The target is a death domain-containing protein from Ostreidae.

Target sequence: MAGVQTTERPPTDKELLLVSKHIGADFQLLGVGLGLTNAQIEQIRMNHSFSVQTQIFQMLIAWRNKEGRQATVKKFLEAVNDSSIDVDGEELERIFQL

Starting minibinder: DMDAEEFFEALLRIMDEMVKRARSERGRPLDEEEFREIARYFSELFNIFYDILERDEIDEEALEEFMRRARELLERFFEALRRRQ

Here is the predicted structure of the unmutated complex.
């Protein structure tokens, strides 16, 4: 670890809110990649039907809550890459200050 | 100063009030067109939210700007609801 920025920490609420702006309608692929079930994701859609950004943020919060300290920025970025969602990776790196 | 979670919770309370008011004014379940119209107002509200959230800190001046812009949006929303009665 370089000591300035690290990916071995959970993302903050602000970071999750900011990344939610950049994730689109294909966020279900990311949720599955993060280990959430399709049923969990559908419940989030139903609970927040007026706002895709709220759905995405609540999904990311659910992931972080489920995994606790294991919900690291590193694992988030790996799931983004593995899920092949349409997102600007450089913007995500900027948000996490990498 | 307000942290990002507190700021987002304030946003959610505003959105919840908008939905409750729309449902009360209709006296019936919202149809698909009304749902989409509310979603468009929510999109505008989120744009204001993110403009403020992206600042280094959410101080009193930033919150005052958010509230001013949100109030202007809410006034348009509530006026639109009254015209549809």
């Amino acid at each position: 670890m370089a000591g300035v920025q690290t990916t071995e920490r959970p993302p903050t609420d602000k970071e999750l809110l900011l990344v939610s702006k950049h994730i689109g309608a294909d966020f279900q692929l990311l949720g599955v990649g993060l280990g959430l079930t399709n049923a969990q994701i559908e419940q989030i859609r139903m609970n927040h039907s007026f706002s895709v950004q709220t759905q995405i943020f609540q999904m990311l919060i659910a992931w972080r809550n489920k995994e606790g300290r294991q919900a690291t920025v590193k694992k988030f970025l790996e799931a983004v890459n593995d899920s092949s969602i349409d997102v600007d990776g450089e913007e995500l790196e900027r948000i996490f200050q990498l | 100063d307000m942290d990002a979670e507190e700021f987002f919770e304030a946003l959610l309370r505003i959105m919840d009030e908008m939905v409750k008011r729309a449902r009360s004014e209709r006296g019936r379940p919202l149809d698909e067109e009304e749902f989409r119209e509310i979603a468009r107002y929510f999109s505008e509200l989120f744009n204001i939210f993110y403009d403020i959230l992206e600042r280094d800190e959410i101080d009193e001046e930033a919150l005052e700007e958010f509230m001013r812009r949100a109030r202007e949006l809410l006034e348009r929303f509530f006026e639109a609801l009254r015209r549809r009665q």

All structures and binding outcomes here are computed predictions, not measurements.

The first design is Phe46Tyr, in the binder's helix 2, where Phe46 rests against target Gln53. Here's what the swap does: it leaves predicted affinity about unchanged. The tyrosine keeps that contact and adds hydrogen bonds to target Thr54, perhaps only repaying the cost of taking its hydroxyl out of water. The starting sequence remains the template, meaning the best design so far, on which each swap is made.

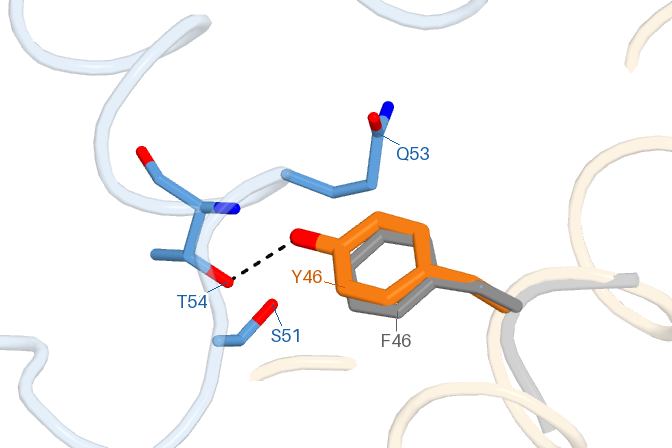
Phe46Tyr, with the old side chain in gray, the new one in orange, and target Ser51, Gln53 and Thr54 in blue. These views use one predicted model apiece and draw its polar contacts as dashes; the text follows the consensus of the predictions, so the two can differ.

Tyr50Glu changes a helix 2 residue that lies against target Leu18 and Lys21 and hydrogen-bonds to the backbone of target Leu17. It leaves the modelled hold far looser than the template's, with no reliable placement of the binder. A negative charge near a lysine apparently cannot substitute for the ring's broad packing surface.

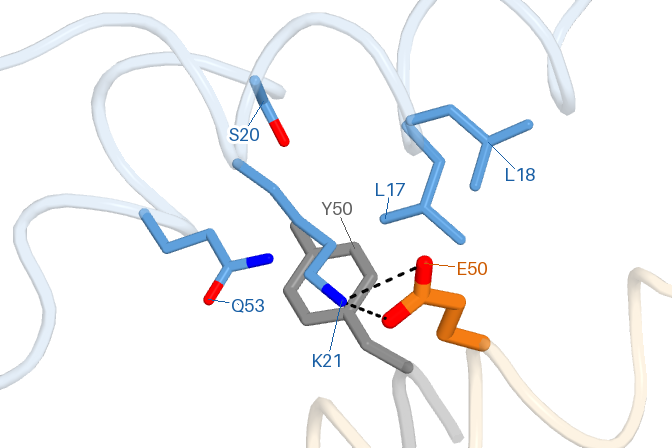
Tyr50Glu beside target Leu17, Leu18 and Lys21.

Glu54Arg reverses the charge of a helix 2 residue that forms a salt bridge with target Lys21. Predicted binding is worse than the template's. The arginine only grazes target Lys14 and Leu18, and binder Tyr50 loses its backbone hydrogen bond to target Leu17. Losing the salt bridge is the likely cause.

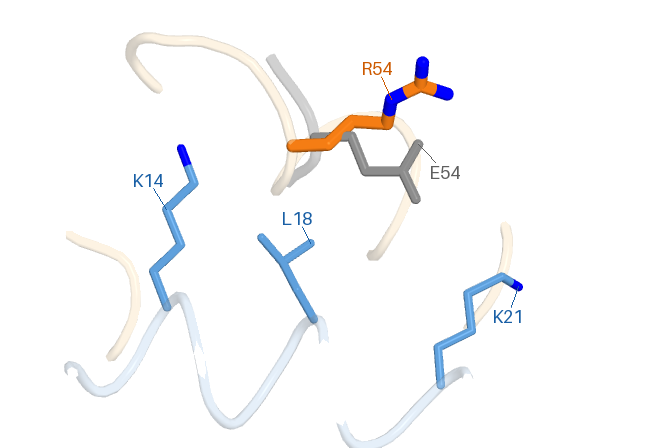
Glu54Arg with target Lys14, Leu18 and Lys21.

In helix 2, Phe49Asn replaces a ring that covers target Leu17. The swap is predicted to be strongly unfavorable for binding, and the complex no longer has a dependable arrangement. A small polar amide probably makes a poor partner for that greasy leucine.

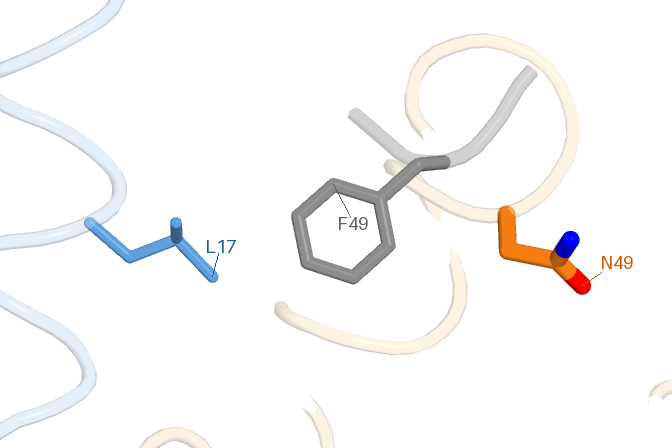
Phe49Asn next to target Leu17.

Glu54Ala trims the binder's salt-bridge partner for target Lys21 down to a methyl group. This lowers predicted affinity, and the alanine merely brushes target Lys14. Since a neutral residue and a positive one both do worse here, the glutamate's attraction to the lysine seems useful in itself.

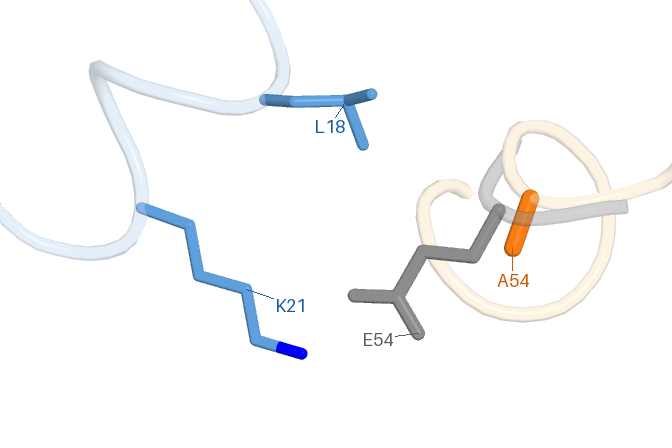
Glu54Ala with target Leu18 and Lys21.

Phe42Trp enlarges a helix 2 ring, one of several nonpolar binder side chains gathered around target Phe50. The computed grip is much looser than the template's, and the binder's position becomes uncertain. Tryptophan may simply be too bulky for this cluster.

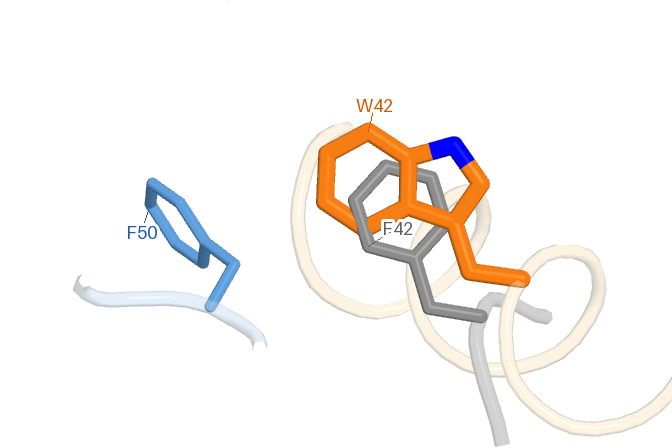
Phe42Trp beside target Phe50.

Leu53Glu sits near the end of helix 2, where the leucine nestles against target Leu17 and Leu18 while its backbone hydrogen-bonds to target Lys14. Binding is predicted to be far worse than the template's, and no trustworthy pose emerges. The likely problem is pressing a carboxylate, which prefers water, against a hydrophobic patch.

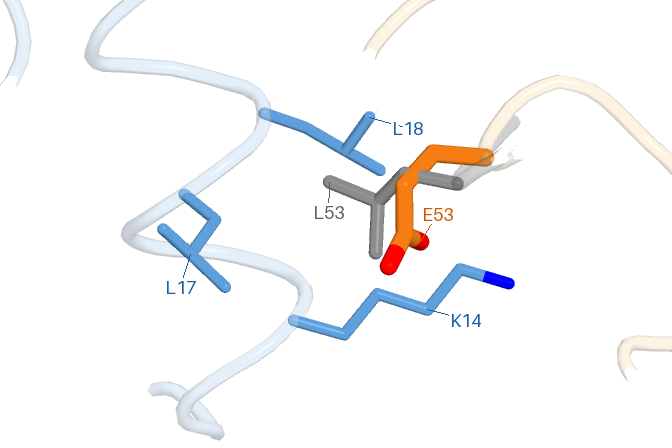
Leu53Glu overlaid on the template's pose, with target Lys14, Leu17 and Leu18.

Ile38Phe puts a ring where a branched helix 2 side chain meets target Phe50. The swap is unfavorable for predicted binding. The new ring hardly reaches target Phe50, although binder Phe46 picks up a contact with target Ser51. Isoleucine's shape seems to fit better, so a larger side chain need not mean closer packing.

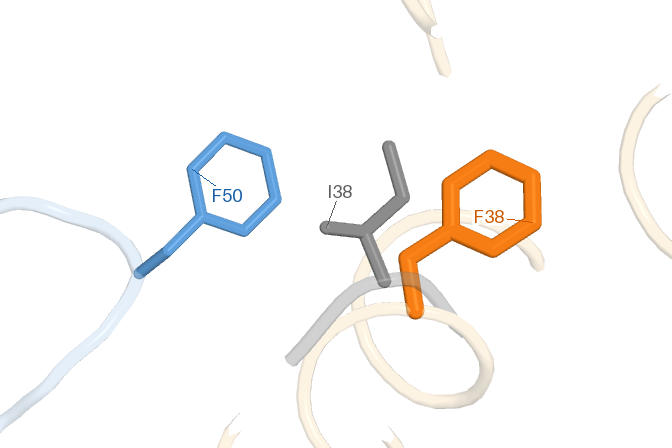
Ile38Phe with target Phe50.

Tyr50Asn puts a neutral amide in place of the binder ring that contacts target Leu17, Leu18 and Lys21. Predicted affinity drops sharply, and the binder cannot be placed with confidence. This suggests that glutamate's trouble here went beyond charge, since both swaps remove the aromatic surface.

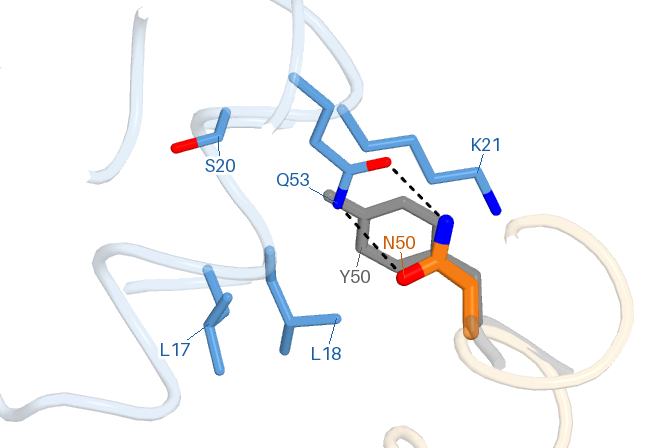
Tyr50Asn near target Leu17, Leu18 and Lys21.

Phe35Arg exchanges another helix 2 ring touching target Phe50 for a long, charged side chain. It leaves the predicted hold tighter, and this design becomes the template. Arginine still leans on target Phe50, while binder Tyr50 gains contact with target Gln53 and loses its hydrogen bond to the target Leu17 backbone. Arginine can lie against an aromatic ring while offering its tip to water or polar neighbors, which may suit this spot.

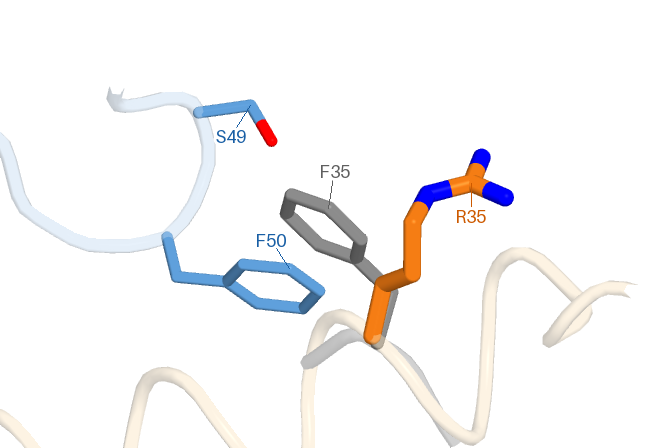
Phe35Arg with target Ser49 and Phe50.

With Arg35 carried forward, Leu53Phe enlarges the binder leucine now tucked against target Lys14, Leu17 and Leu18. Modelled binding is far worse than the template's, with no well-defined complex. Phenylalanine is hydrophobic too, so this position probably depends on leucine's size and shape as well as its greasiness.

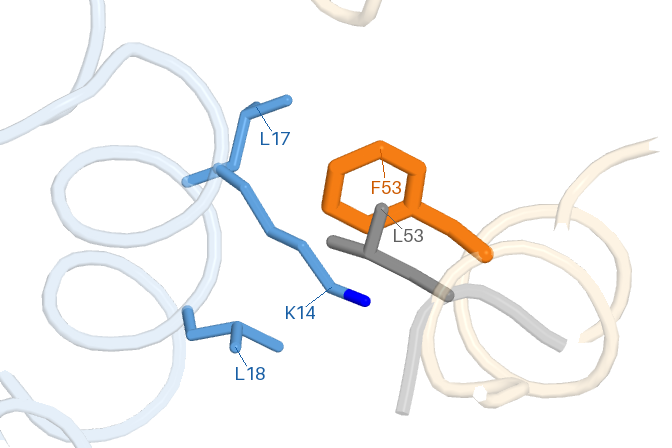
Leu53Phe beside target Lys14, Leu17 and Leu18.

Over in helix 1, Phe8Arg replaces a ring that sits against target Leu17 and Phe57. The swap is computed to be highly unfavorable for binding, and gives no convincing docked arrangement. The same exchange helped at binder position 35, but here it presumably drives a charge into a hydrophobic contact that needs a ring.

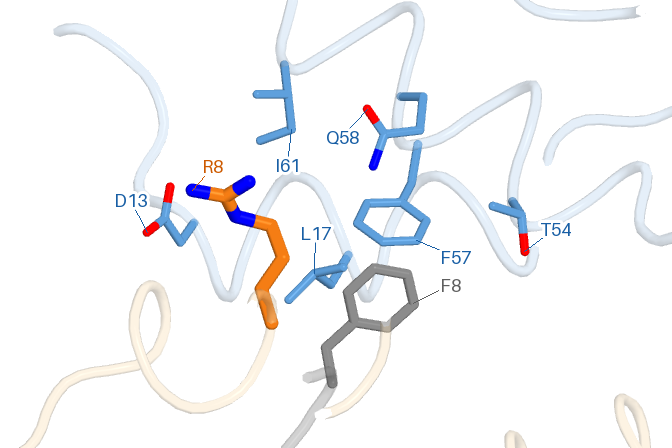
Phe8Arg among target residues including Asp13, Leu17 and Phe57.

Tyr50Ala removes the binder ring that, in this template, lies along target Lys21 and Gln53. The result is a large fall in predicted affinity. Alanine still touches target Lys21, and binder Phe42 gains contact with target Ser51, but a methyl group likely covers too little surface to replace tyrosine.

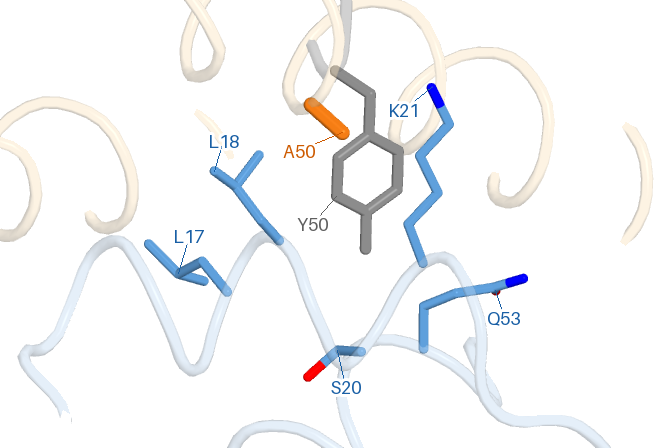
Tyr50Ala with target residues including Lys21 and Gln53.

Leu12Gln changes a helix 1 leucine that only skims target Thr54. The expected hold is tighter, so Gln12 joins Arg35 in the template. The glutamine hydrogen-bonds to target Thr54, binder Phe46 now meets that threonine too, and binder Leu30 settles against target Phe50. A polar residue may suit this location better than a leucine with little to rest on.

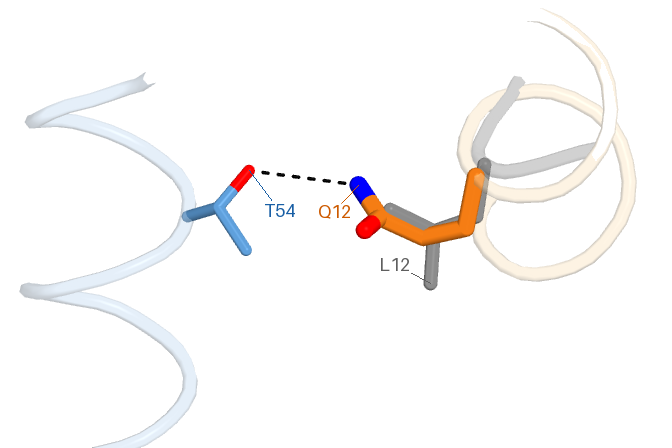
Leu12Gln next to target Thr54.

Gln12Thr shortens the binder side chain making that hydrogen bond to target Thr54. Predicted binding is on par with the template's, and Gln12 stays. Threonine has no lasting contact with the target, so the hydrogen bond looks dispensable, and the earlier gain may owe more to replacing leucine with something polar.

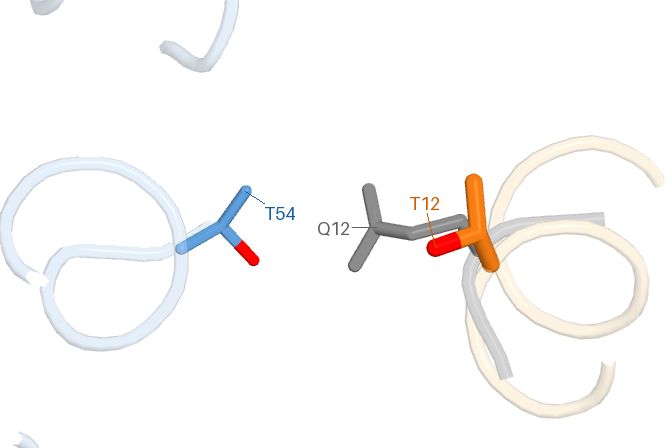
Gln12Thr with target Thr54.

Gln85Asn alters the binder's C-terminal loop residue, which has no stable contact with the target. The swap is essentially neutral for predicted binding and is not kept. Asparagine doesn't engage the target either, which probably explains why so little changes.

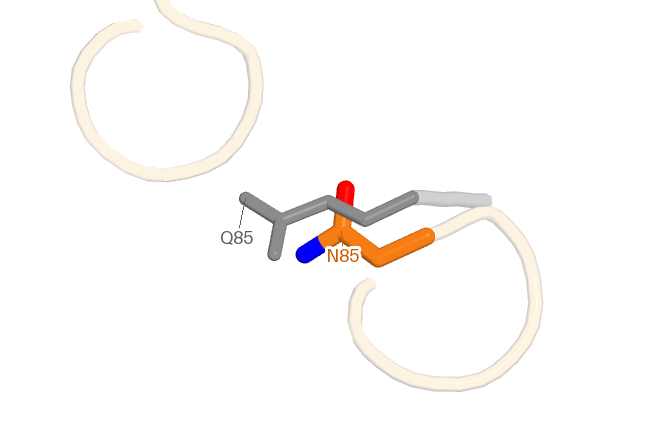
Gln85Asn, with no target residue near enough to draw.

Phe8Tyr adds a hydroxyl to the helix 1 ring resting on target Leu17 and Phe57. This raises predicted affinity, and Tyr8 enters the template. The ring keeps both contacts and gains a hydrogen bond to target Gln58, though binder Leu30 slips off target Phe50. The benefit plausibly comes from adding a polar interaction while preserving the aromatic packing.

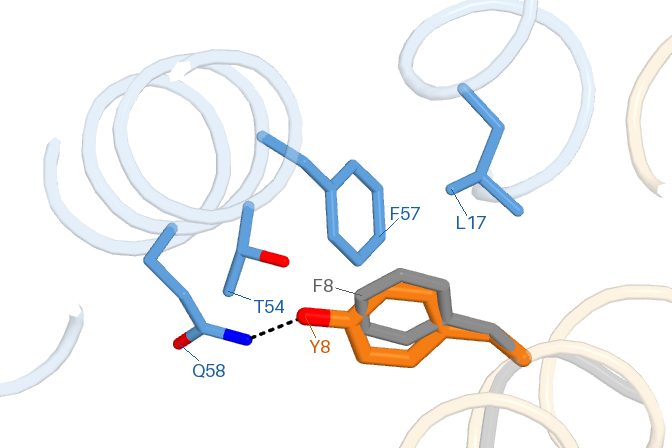
Phe8Tyr with target Leu17, Thr54, Phe57 and Gln58.

Tyr50Asp replaces the binder tyrosine that now contacts target Lys21 and Gln53 and hydrogen-bonds to that lysine's backbone. It leaves the modelled hold far weaker than the template's, without a credible bound position. As with glutamate, asparagine and alanine, the missing ring is the simplest explanation.

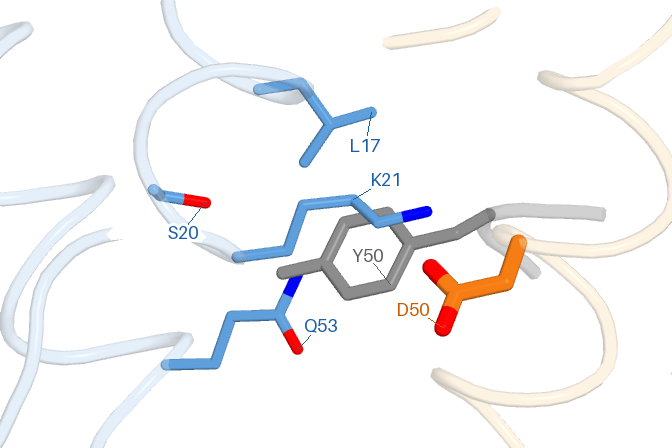
Tyr50Asp near target Leu17, Ser20, Lys21 and Gln53.

Phe42Gln puts a flexible polar side chain where the binder's ring presses on target Phe50. Computed binding is about level with the template's, so Phe42 stays. Glutamine makes only glancing contact with target Phe50 and Ser51, while binder Leu30 returns to target Phe50 and may compensate. Position 42 seems to tolerate losing its ring better than enlarging it, though tryptophan was tried on an earlier template.

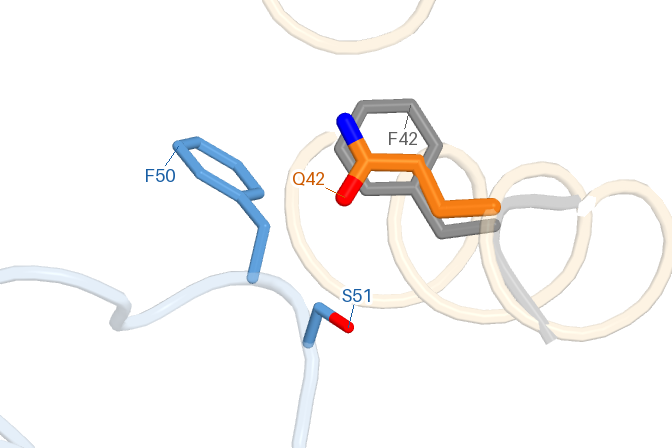
Phe42Gln beside target Phe50 and Ser51.

The best design overall is Phe8Tyr/Leu12Gln/Phe35Arg, which has a confidently modelled interface and is predicted to bind far better than the starting minibinder.

Final sequence: DMDAEEFYEALQRIMDEMVKRARSERGRPLDEEERREIARYFSELFNIFYDILERDEIDEEALEEFMRRARELLERFFEALRRRQ

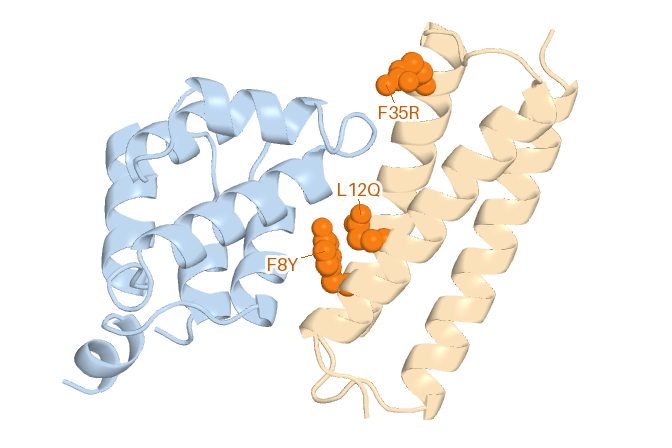
The whole final complex, with the target in pale blue, the binder in pale orange, and the Phe8Tyr/Leu12Gln/Phe35Arg side chains as orange spheres.

For this target, the predictions favor well-fitted hydrophobic cover over its Leu17, Leu18 and Phe57. On the binder, that means an aromatic ring at position 8, preferably tyrosine to reach target Gln58, with phenylalanine at 49 and leucine at 53. Target Lys21 is best served by the ring of binder Tyr50 and the negative charge of binder Glu54.

Around target Phe50, the predictions favor isoleucine at binder position 38 and arginine at 35, which also hydrogen-bonds to target Ser49 in the final model. There is more freedom elsewhere on the binder: position 42 accepts phenylalanine or glutamine, 46 accepts phenylalanine or tyrosine, and 12 does well with a polar glutamine or threonine.

The binder swaps to avoid, going by these predictions, are charged or small polar replacements at 8, 49 and 53, removal of the ring at 50 or the acid at 54, and extra bulk at 38, 42 and 53.